# Mutating a minibinder against a bacterial RidA family protein

The target was a bacterial RidA family protein: MPPSLGDSSASAYSHGVRVGDMLFLAGHTGTAENEPTNFDTQARRAFAQLEAVLKTAGGSLNDIVTMTVFITDVRLGPEFLKIRKEILGRDFPASALIGVSRLMPVDGLLEIQAIAVLPCRDTATR

The starting minibinder had this sequence: MSIYFEDGKFVVDAPDGAFVMSPEQARSFLRGMAILIEQNPDKVSDEAVEVYRELAREFNVNV

Co-folded model of the target and the binder:
């Protein structure tokens, strides 16, 4: 599996693409090697992965304007919404929850793709 | 930068890479940007608005 940051040789699709002050975040599954399949753990790790990429770009989860969630069992949608609200501290109506047959890796239960608008012209902390 | 529809997906082709969106991903993005532009226009650059407009056009033609 390619590294999650700075790996341009593996795929432009697996990191993010920056367009001006926008950051298009590639999908994150939150899976890990040698772990039992668990939806809560994968969901929380997927958000931690998104946050890590955002922080590298000078942003935070608060800068996300939309997300798309691919989920292998749509009956887990309510659980996802609960976890997301806990992490973000708010509802997030500009999102889509999409049922899929499977993900890569195959034990992935969800994948989160997001788009953020980073603070523009803000250089105050550097 | 260019935005086009190819093989059932939307492509945002930028100098440092390309980002691919399904129709549902594009719909969610358009909804999120519309909300942001409406509620917090000072957070949105002219370039971001242009990305929104270009993707909206491609979406309406292909979806």
């Amino acid at each position: 599996m390619p590294p999650s940051l700075g790996d341009s040789s593996a795929s432009a699709y697996s990191h993010g693409v920056r367009v001006g002050d926008m950051l298009f975040l590639a999908g994150h599954t939150g899976t890990a090697e040698n772990e039992p399949t668990n939806f809560d753990t994968q969901a929380r790790r997927a958000f931690a992965q998104l946050e890590a990429v955002l922080k590298t770009a000078g942003g935070s989860l608060n800068d996300i304007v939309t997300m798309t969630v691919f989920i292998t069992d749509v009956r887990l949608g309510p659980e996802f919404l609960k976890i997301r609200k806990e992490i973000l501290g708010r509802d997030f109506p500009a999102s889509a929850l999409i049922g899929v047959s499977r993900l890569m890796p195959v034990d992935g239960l969800l994948e989160i793709q997001a788009i953020a608008v980073l603070p523009c012209r803000d250089t105050a902390t550097r | 930068m260019s935005i086009y529809f190819e093989d059932g997906k939307f492509v945002v082709d930028a100098p440092d890479g390309a980002f691919v969106m399904s129709p549902e991903q594009a719909r969610s993005f358009l909804r999120g940007m519309a909300i942001l532009i409406e509620q917090n226009p000072d957070k949105v650059s002219d370039e971001a608005v242009e990305v929104y407009r270009e993707l909206a056009r491609e979406f309406n033609v292909n979806v």

All structures and binding outcomes described here were computational predictions, and none was measured.

## D16L, E24K, E47D and A48E

The first variant combined D16L, E24K, E47D and A48E, and it badly underperformed the starting design in silico. Originally, binder E24 lay against target I98 and binder A48 against target M22, while D16 and E47 only grazed the target. The variant could not be placed reliably, so there were no new contacts to read. A charge at position 48, beside a methionine, may have been costly, but no mutation was isolated. The starting design remained the running best.

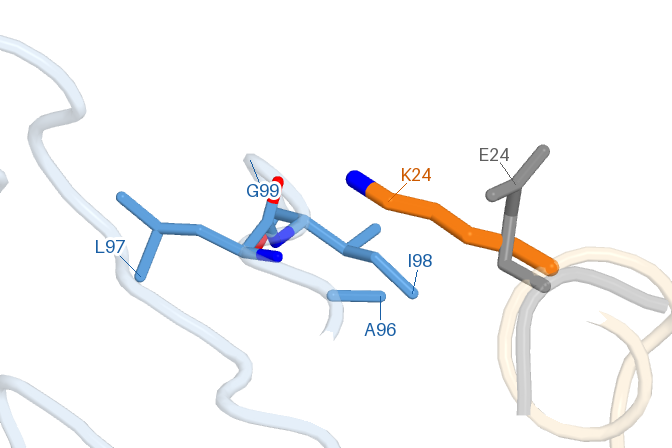
E24K, with the variant laid onto the earlier pose, showing the old side chain in gray, the new one in orange and target A96, L97, I98 and G99 in blue. In every panel, a dashed line is a polar contact in that particular model; the text counts only contacts that most of the models share.

## V12I, F19L, G32M and A48G

Together, V12I, F19L, G32M and A48G were predicted to be advantageous, and all four were carried forward. In the binder's first helix, G32 had offered almost no contact, whereas methionine reached target T66, M67, Q113 and I115. On the binder's strands, position 12 moved from target F24 to V17, and L19 kept target V17 and F24 while exchanging Q113 for A26. Binder G48 largely let go of target M22.

The pose also shifted: binder A18 met target Y13, binder Q25 gained a hydrogen bond to target E111, and binder E24 left target I98. Methionine covering the target's sheet was a plausible source of the gain, though the credit belonged to the set.

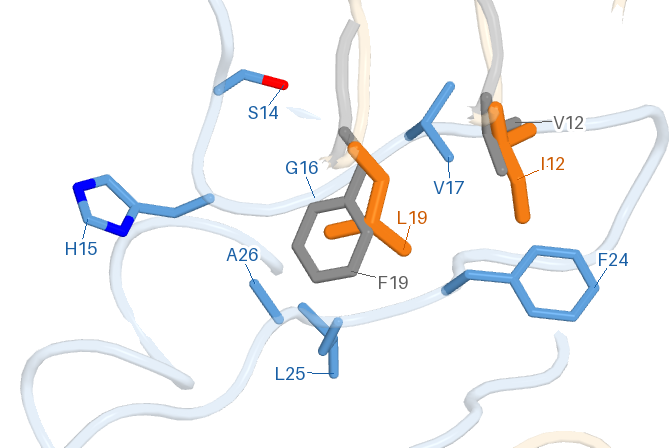
F19L and V12I near target V17, F24 and A26, with the old binder laid onto the new pose.

## S28K

S28K made the design far less likely to bind, by the model. The serine, in the first helix, had hydrogen-bonded to target T68 and Q113, and with lysine no dependable complex emerged. A long, charged side chain probably could not fit so close to the target's sheet. Serine stayed.

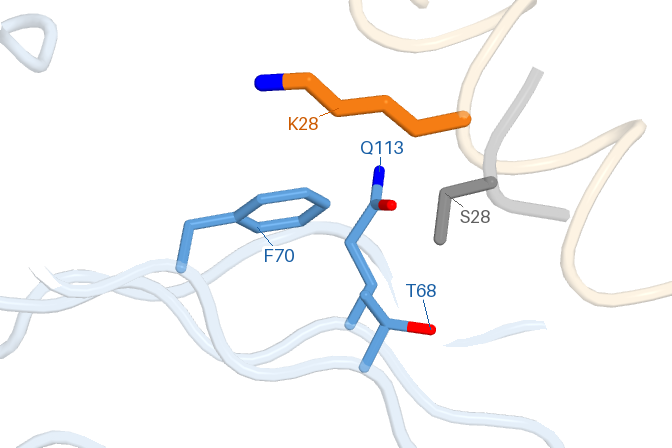
S28K beside target T68, F70 and Q113.

## K9F and Q25E

The variant with K9F and Q25E outperformed the running best in silico and replaced it. On the binder's second strand, K9 had made no lasting contact, and phenylalanine only brushed target M1. Binder E25 kept a backbone hydrogen bond to target Q113, but the glutamine's bond to target E111 gave way to a close approach of like charges, normally a liability. Elsewhere, binder L36 settled against target T66 and I115. That packing may have helped, since contacts at the mutated positions did not explain the gain.

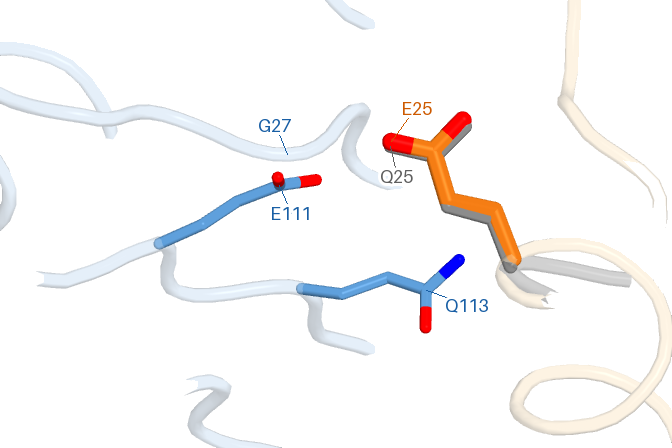
Q25E with target G27, E111 and Q113.

## M32H

M32H was predicted to be severely damaging and was dropped. Methionine had spanned target T66, M67, Q113 and I115. Histidine kept T66 and hydrogen-bonded to T68 but lost the rest, while binder V20 picked up target P2. A short, polar ring apparently could not replace a flexible hydrophobic chain lying across neighbouring strands, even with a hydrogen bond in return.

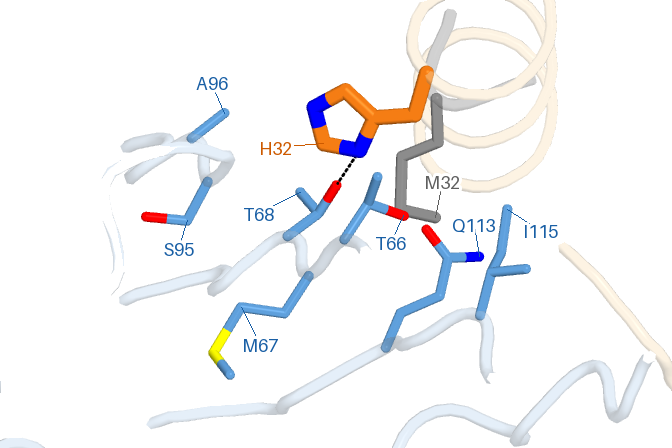
M32H among target T66, M67, T68, Q113 and I115.

## D16F and E47Y

With D16F and E47Y, the design was expected to be a much weaker binder, and neither mutation was kept. Binder loop position 16 traded a faint contact with target R18 for equally faint ones with A12 and Y13. In the second helix, Y47 sat more firmly on target V19 and G20 than glutamate had, but binder L36 lost target T66. These small changes hardly accounted for so large a drop. Replacing surface charges with aromatics that found little burial may have contributed.

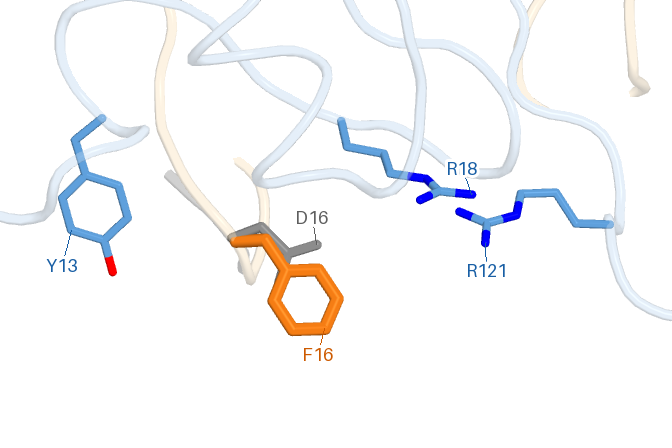
D16F near target Y13, R18 and R121.

## S28A

S28A was predicted to be tolerated, with no clear gain, so the running best kept its serine. Alanine gave up the hydrogen bonds to target T68 and Q113 and rested against T68 and F70. Binder V44 gained target M22, while binder F29 lost target Q113 and binder M33 lost target F24. Set beside the lysine result, this suggested that small size mattered more at position 28 than hydrogen bonding.

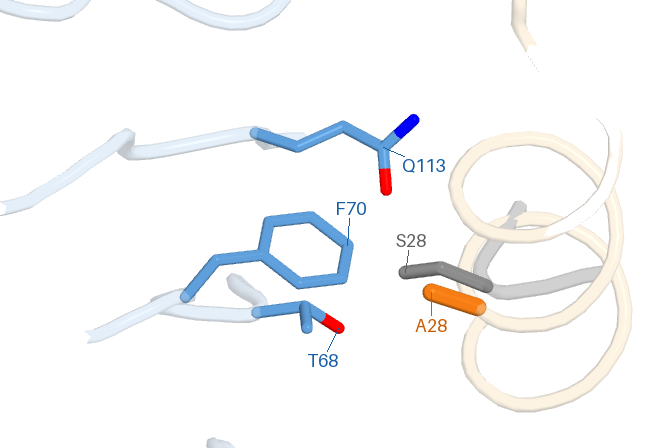
S28A beside target T68, F70 and Q113.

## V20P

V20P performed about as well as the running best in silico and was not adopted. The valine, on the binder's third strand, had no persistent partner. Proline touched target M1, and binder K43 gained target V65. Chain termini are often mobile, which may be why reaching the target's first residue brought no evident benefit.

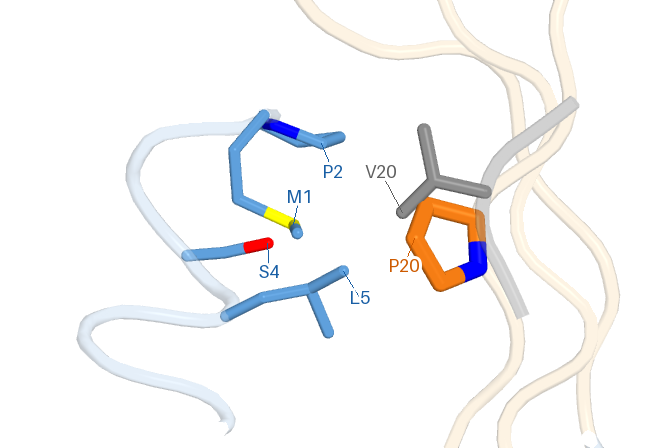
V20P near target M1, P2, S4 and L5.

## V20P, E25Q, S28A and F29Q

Combining V20P, E25Q, S28A and F29Q was predicted to be highly damaging, and the running best stood. Binder F29 had lain against target F24, Q113 and I115, with binder E25 and S28 hydrogen-bonding nearby and V20 free. The variant had no trustworthy pose.

V20P and S28A had each been tolerated alone, and Q25 had served in an earlier running best, so suspicion fell on F29Q. A long polar amide may have suited that largely hydrophobic patch poorly, although the mutations could also have been harmful only in combination.

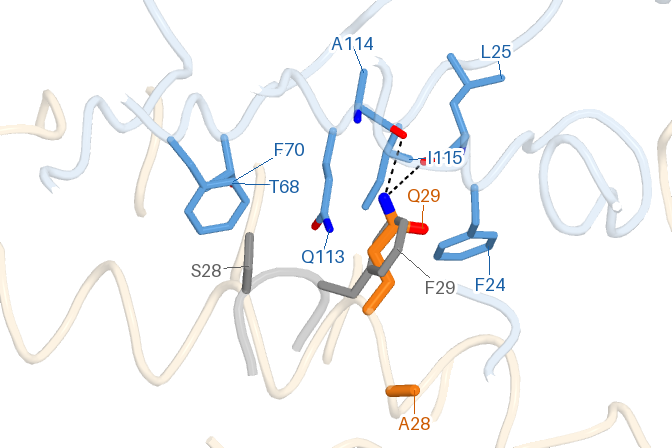
F29Q and S28A with target F24, T68, F70, Q113 and I115.

## M33S and V51K

The model made the variant carrying M33S and V51K far less likely to bind, and it was discarded. Binder M33 had covered target M22, F24 and I115 from the first helix, and binder V51 had met target V19 and F24 from the second. No convincing arrangement was found for the variant. Both mutations put polar groups over one hydrophobic surface, a likely cause, though their shares could not be separated.

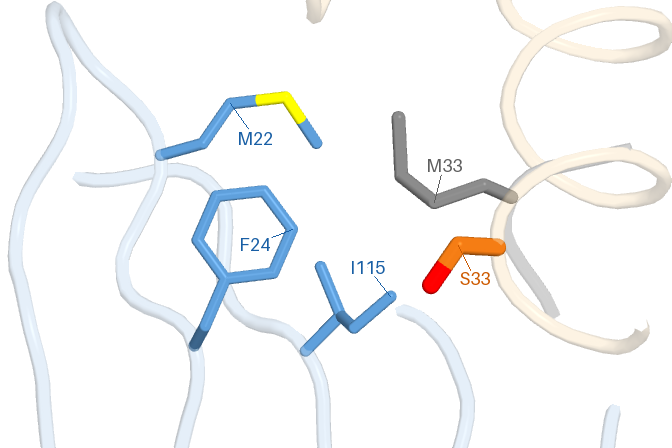
M33S near target M22, F24 and I115, with the variant laid onto the earlier pose.

## E25Q and M32Q

E25Q with M32Q underperformed in silico and was not retained. Binder Q25 recovered its hydrogen bond to target E111 and kept the backbone bond to Q113. Binder Q32, however, held only target T66, losing M67, Q113 and I115, and binder L36 also slipped off I115. Glutamine is about as long as methionine, so the lost packing hinted that position 32 needed hydrophobicity as well as reach. The reversal at position 25 may also have played a part.

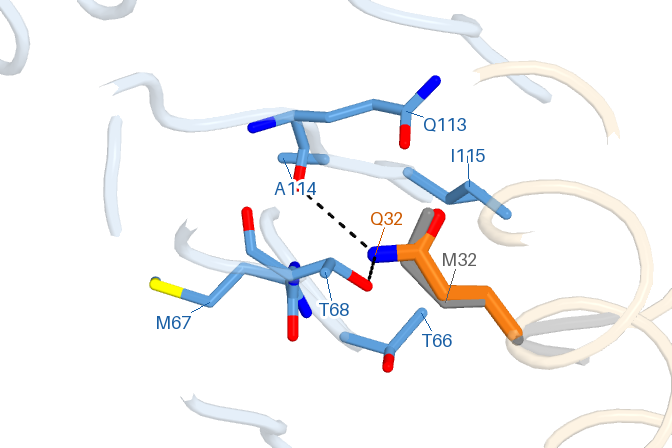
M32Q among target T66, M67, Q113 and I115.

## F9L, I12V, D16L and K43R

A variant bearing F9L, I12V, D16L and K43R was expected to be a weaker binder, leaving the running best unchanged. The leucines at binder positions 9 and 16 lost marginal contacts with target M1 and R18, and the shorter V12 only skimmed target V17. In a binder loop, R43 engaged target V117 more closely than lysine had, and V44 gained target M22. Meanwhile, binder M1 lost target V19 and binder L36 lost target T66. Several small losses of packing seemed to outweigh the gains.

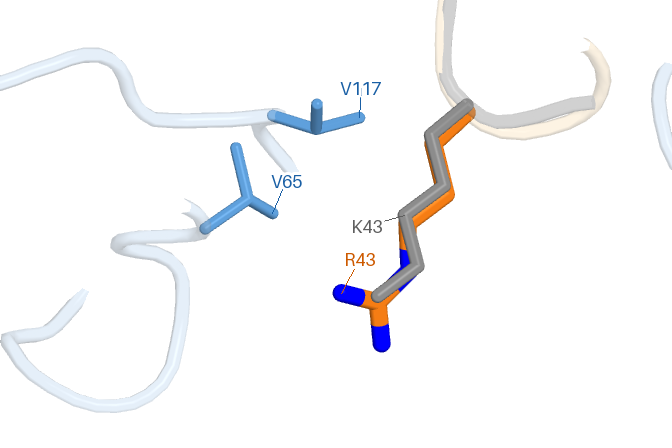
K43R beside target V65 and V117.

## M32F

M32F was predicted to be damaging, so methionine stayed. The ring kept target T66 but lay toward A94, S95 and A96, leaving M67, Q113 and I115. Hydrophobicity alone was apparently not enough. Histidine, glutamine and phenylalanine had all lost those same target residues, suggesting that methionine's slender, flexible, nonpolar chain was what fitted there.

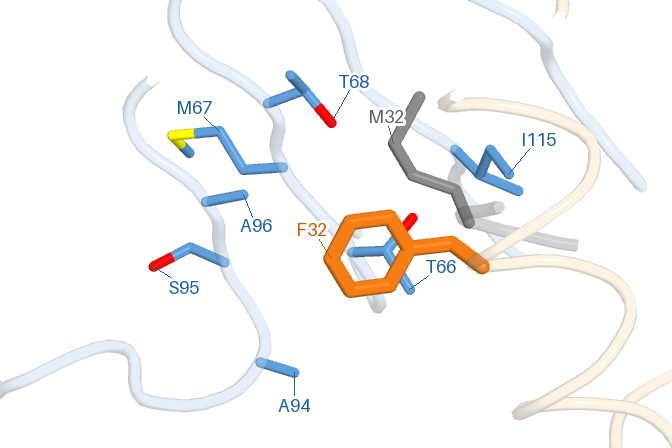
M32F with target T66, M67, A94, S95, A96 and I115.

## E24R

E24R made the design more likely to bind, by the model, and gave the new running best. The glutamate, early in the first helix, had scarcely reached target F70. Arginine lay along target F70 and V100 and hydrogen-bonded to the backbone of R102. Its long aliphatic stem and hydrogen-donating tip probably suited that mix of hydrophobic side chains and accessible loop backbone. Elsewhere, binder V11 and V20 gained target P2 and binder V44 gained target M22, while binder F29 lost target Q113.

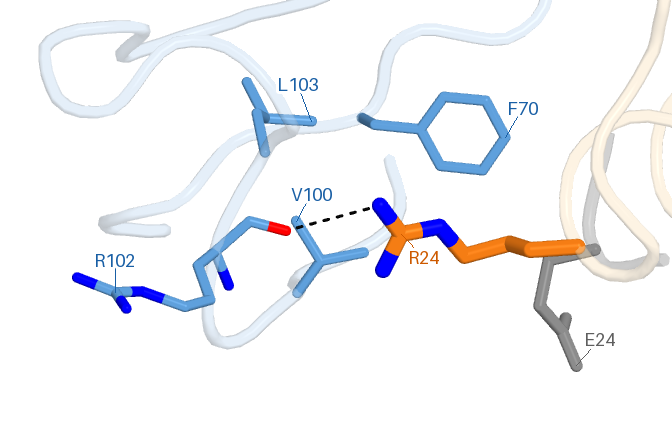
E24R beside target F70, V100, R102 and L103.

## F29T

F29T outperformed the running best in silico and was carried forward. The phenylalanine, in the first helix, had contacted target F24 and I115. Threonine kept F24, released I115 and added a hydrogen bond to target Q113. Binder E25 also closed onto Q113 and binder E47 onto target V19, while binder S28 lost target F70 and binder V44 lost target M22.

An aromatic ring was therefore dispensable here. Threonine's compact pairing of methyl and hydroxyl may have matched this border between nonpolar and polar surface in a way the longer glutamine could not.

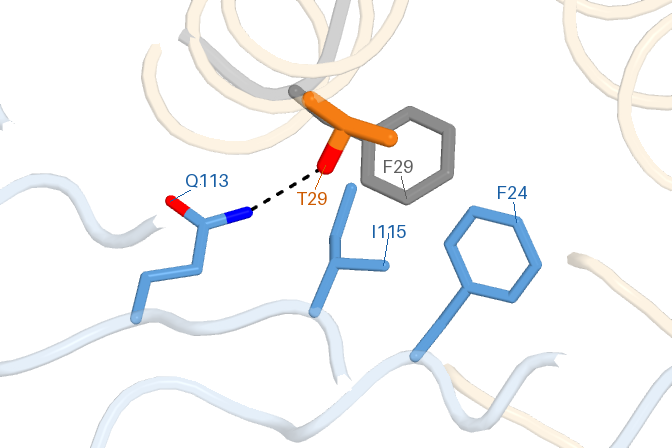
F29T with target F24, Q113 and I115.

## R24H

R24H was expected to give a weaker binder, and arginine was retained. Histidine made only glancing contact with target F70, and lost both V100 and the hydrogen bond to the R102 backbone. Like glutamate before it, it was probably too short to reach that target loop.

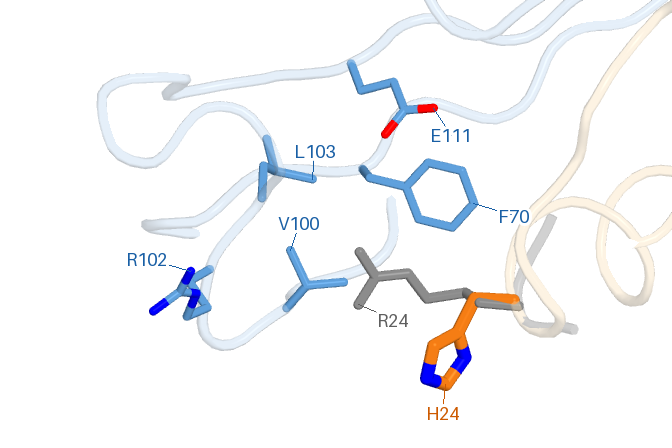
R24H near target F70, V100, R102, L103 and E111.

## The final design

The best design overall was the F29T variant, which differed from the start by K9F, V12I, F19L, E24R, Q25E, F29T, G32M and A48G. It far outperformed the starting design in silico, and its interface was predicted with confidence.

Its sequence was: MSIYFEDGFFVIDAPDGALVMSPREARSTLRMMAILIEQNPDKVSDEGVEVYRELAREFNVNV

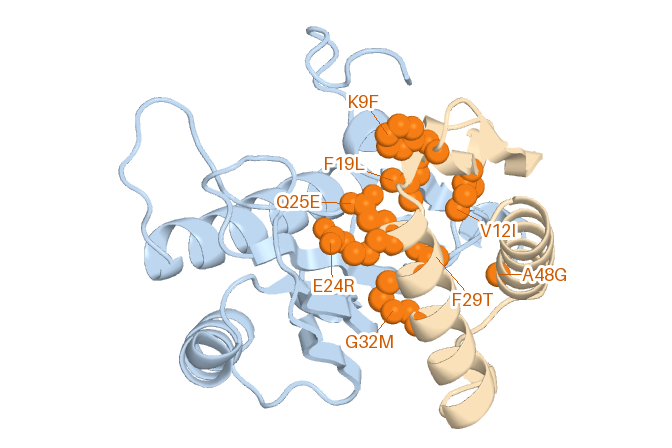
The whole final complex, with the target in pale blue, the binder in pale orange and the side chains that differ from the start as orange spheres.

## What this target wanted from a binder

The predictions favored a binder whose first helix lay across the target's sheet. Methionine was preferred at binder position 32, stretching from target T66 and M67 to Q113, A114 and I115. Beside it, binder M33 covered target M22, F24 and I115, and binder L36 met target V65 and T66. Binder I12, L19 and V51 extended this nonpolar cover over target V17, V19 and F24, although none was tested alone.

Toward the start of that helix, the predictions favored a small residue, serine or alanine, at binder position 28, threonine at 29 to bond with target Q113, and arginine at 24 to reach target F70, V100 and the R102 backbone. Support for binder E25 was less certain, since it arrived with K9F and sat near the like charge of target E111.

The model disfavored lysine at 28, shorter side chains at 24, and rings or polar groups at 32. Variants that made positions 33 and 51 polar together, or placed a hydrophobic residue at loop position 16, also fared poorly, though those mutations were never isolated. An added hydrogen bond accompanied a predicted gain where the central hydrophobic packing survived, and did not rescue variants that lost it.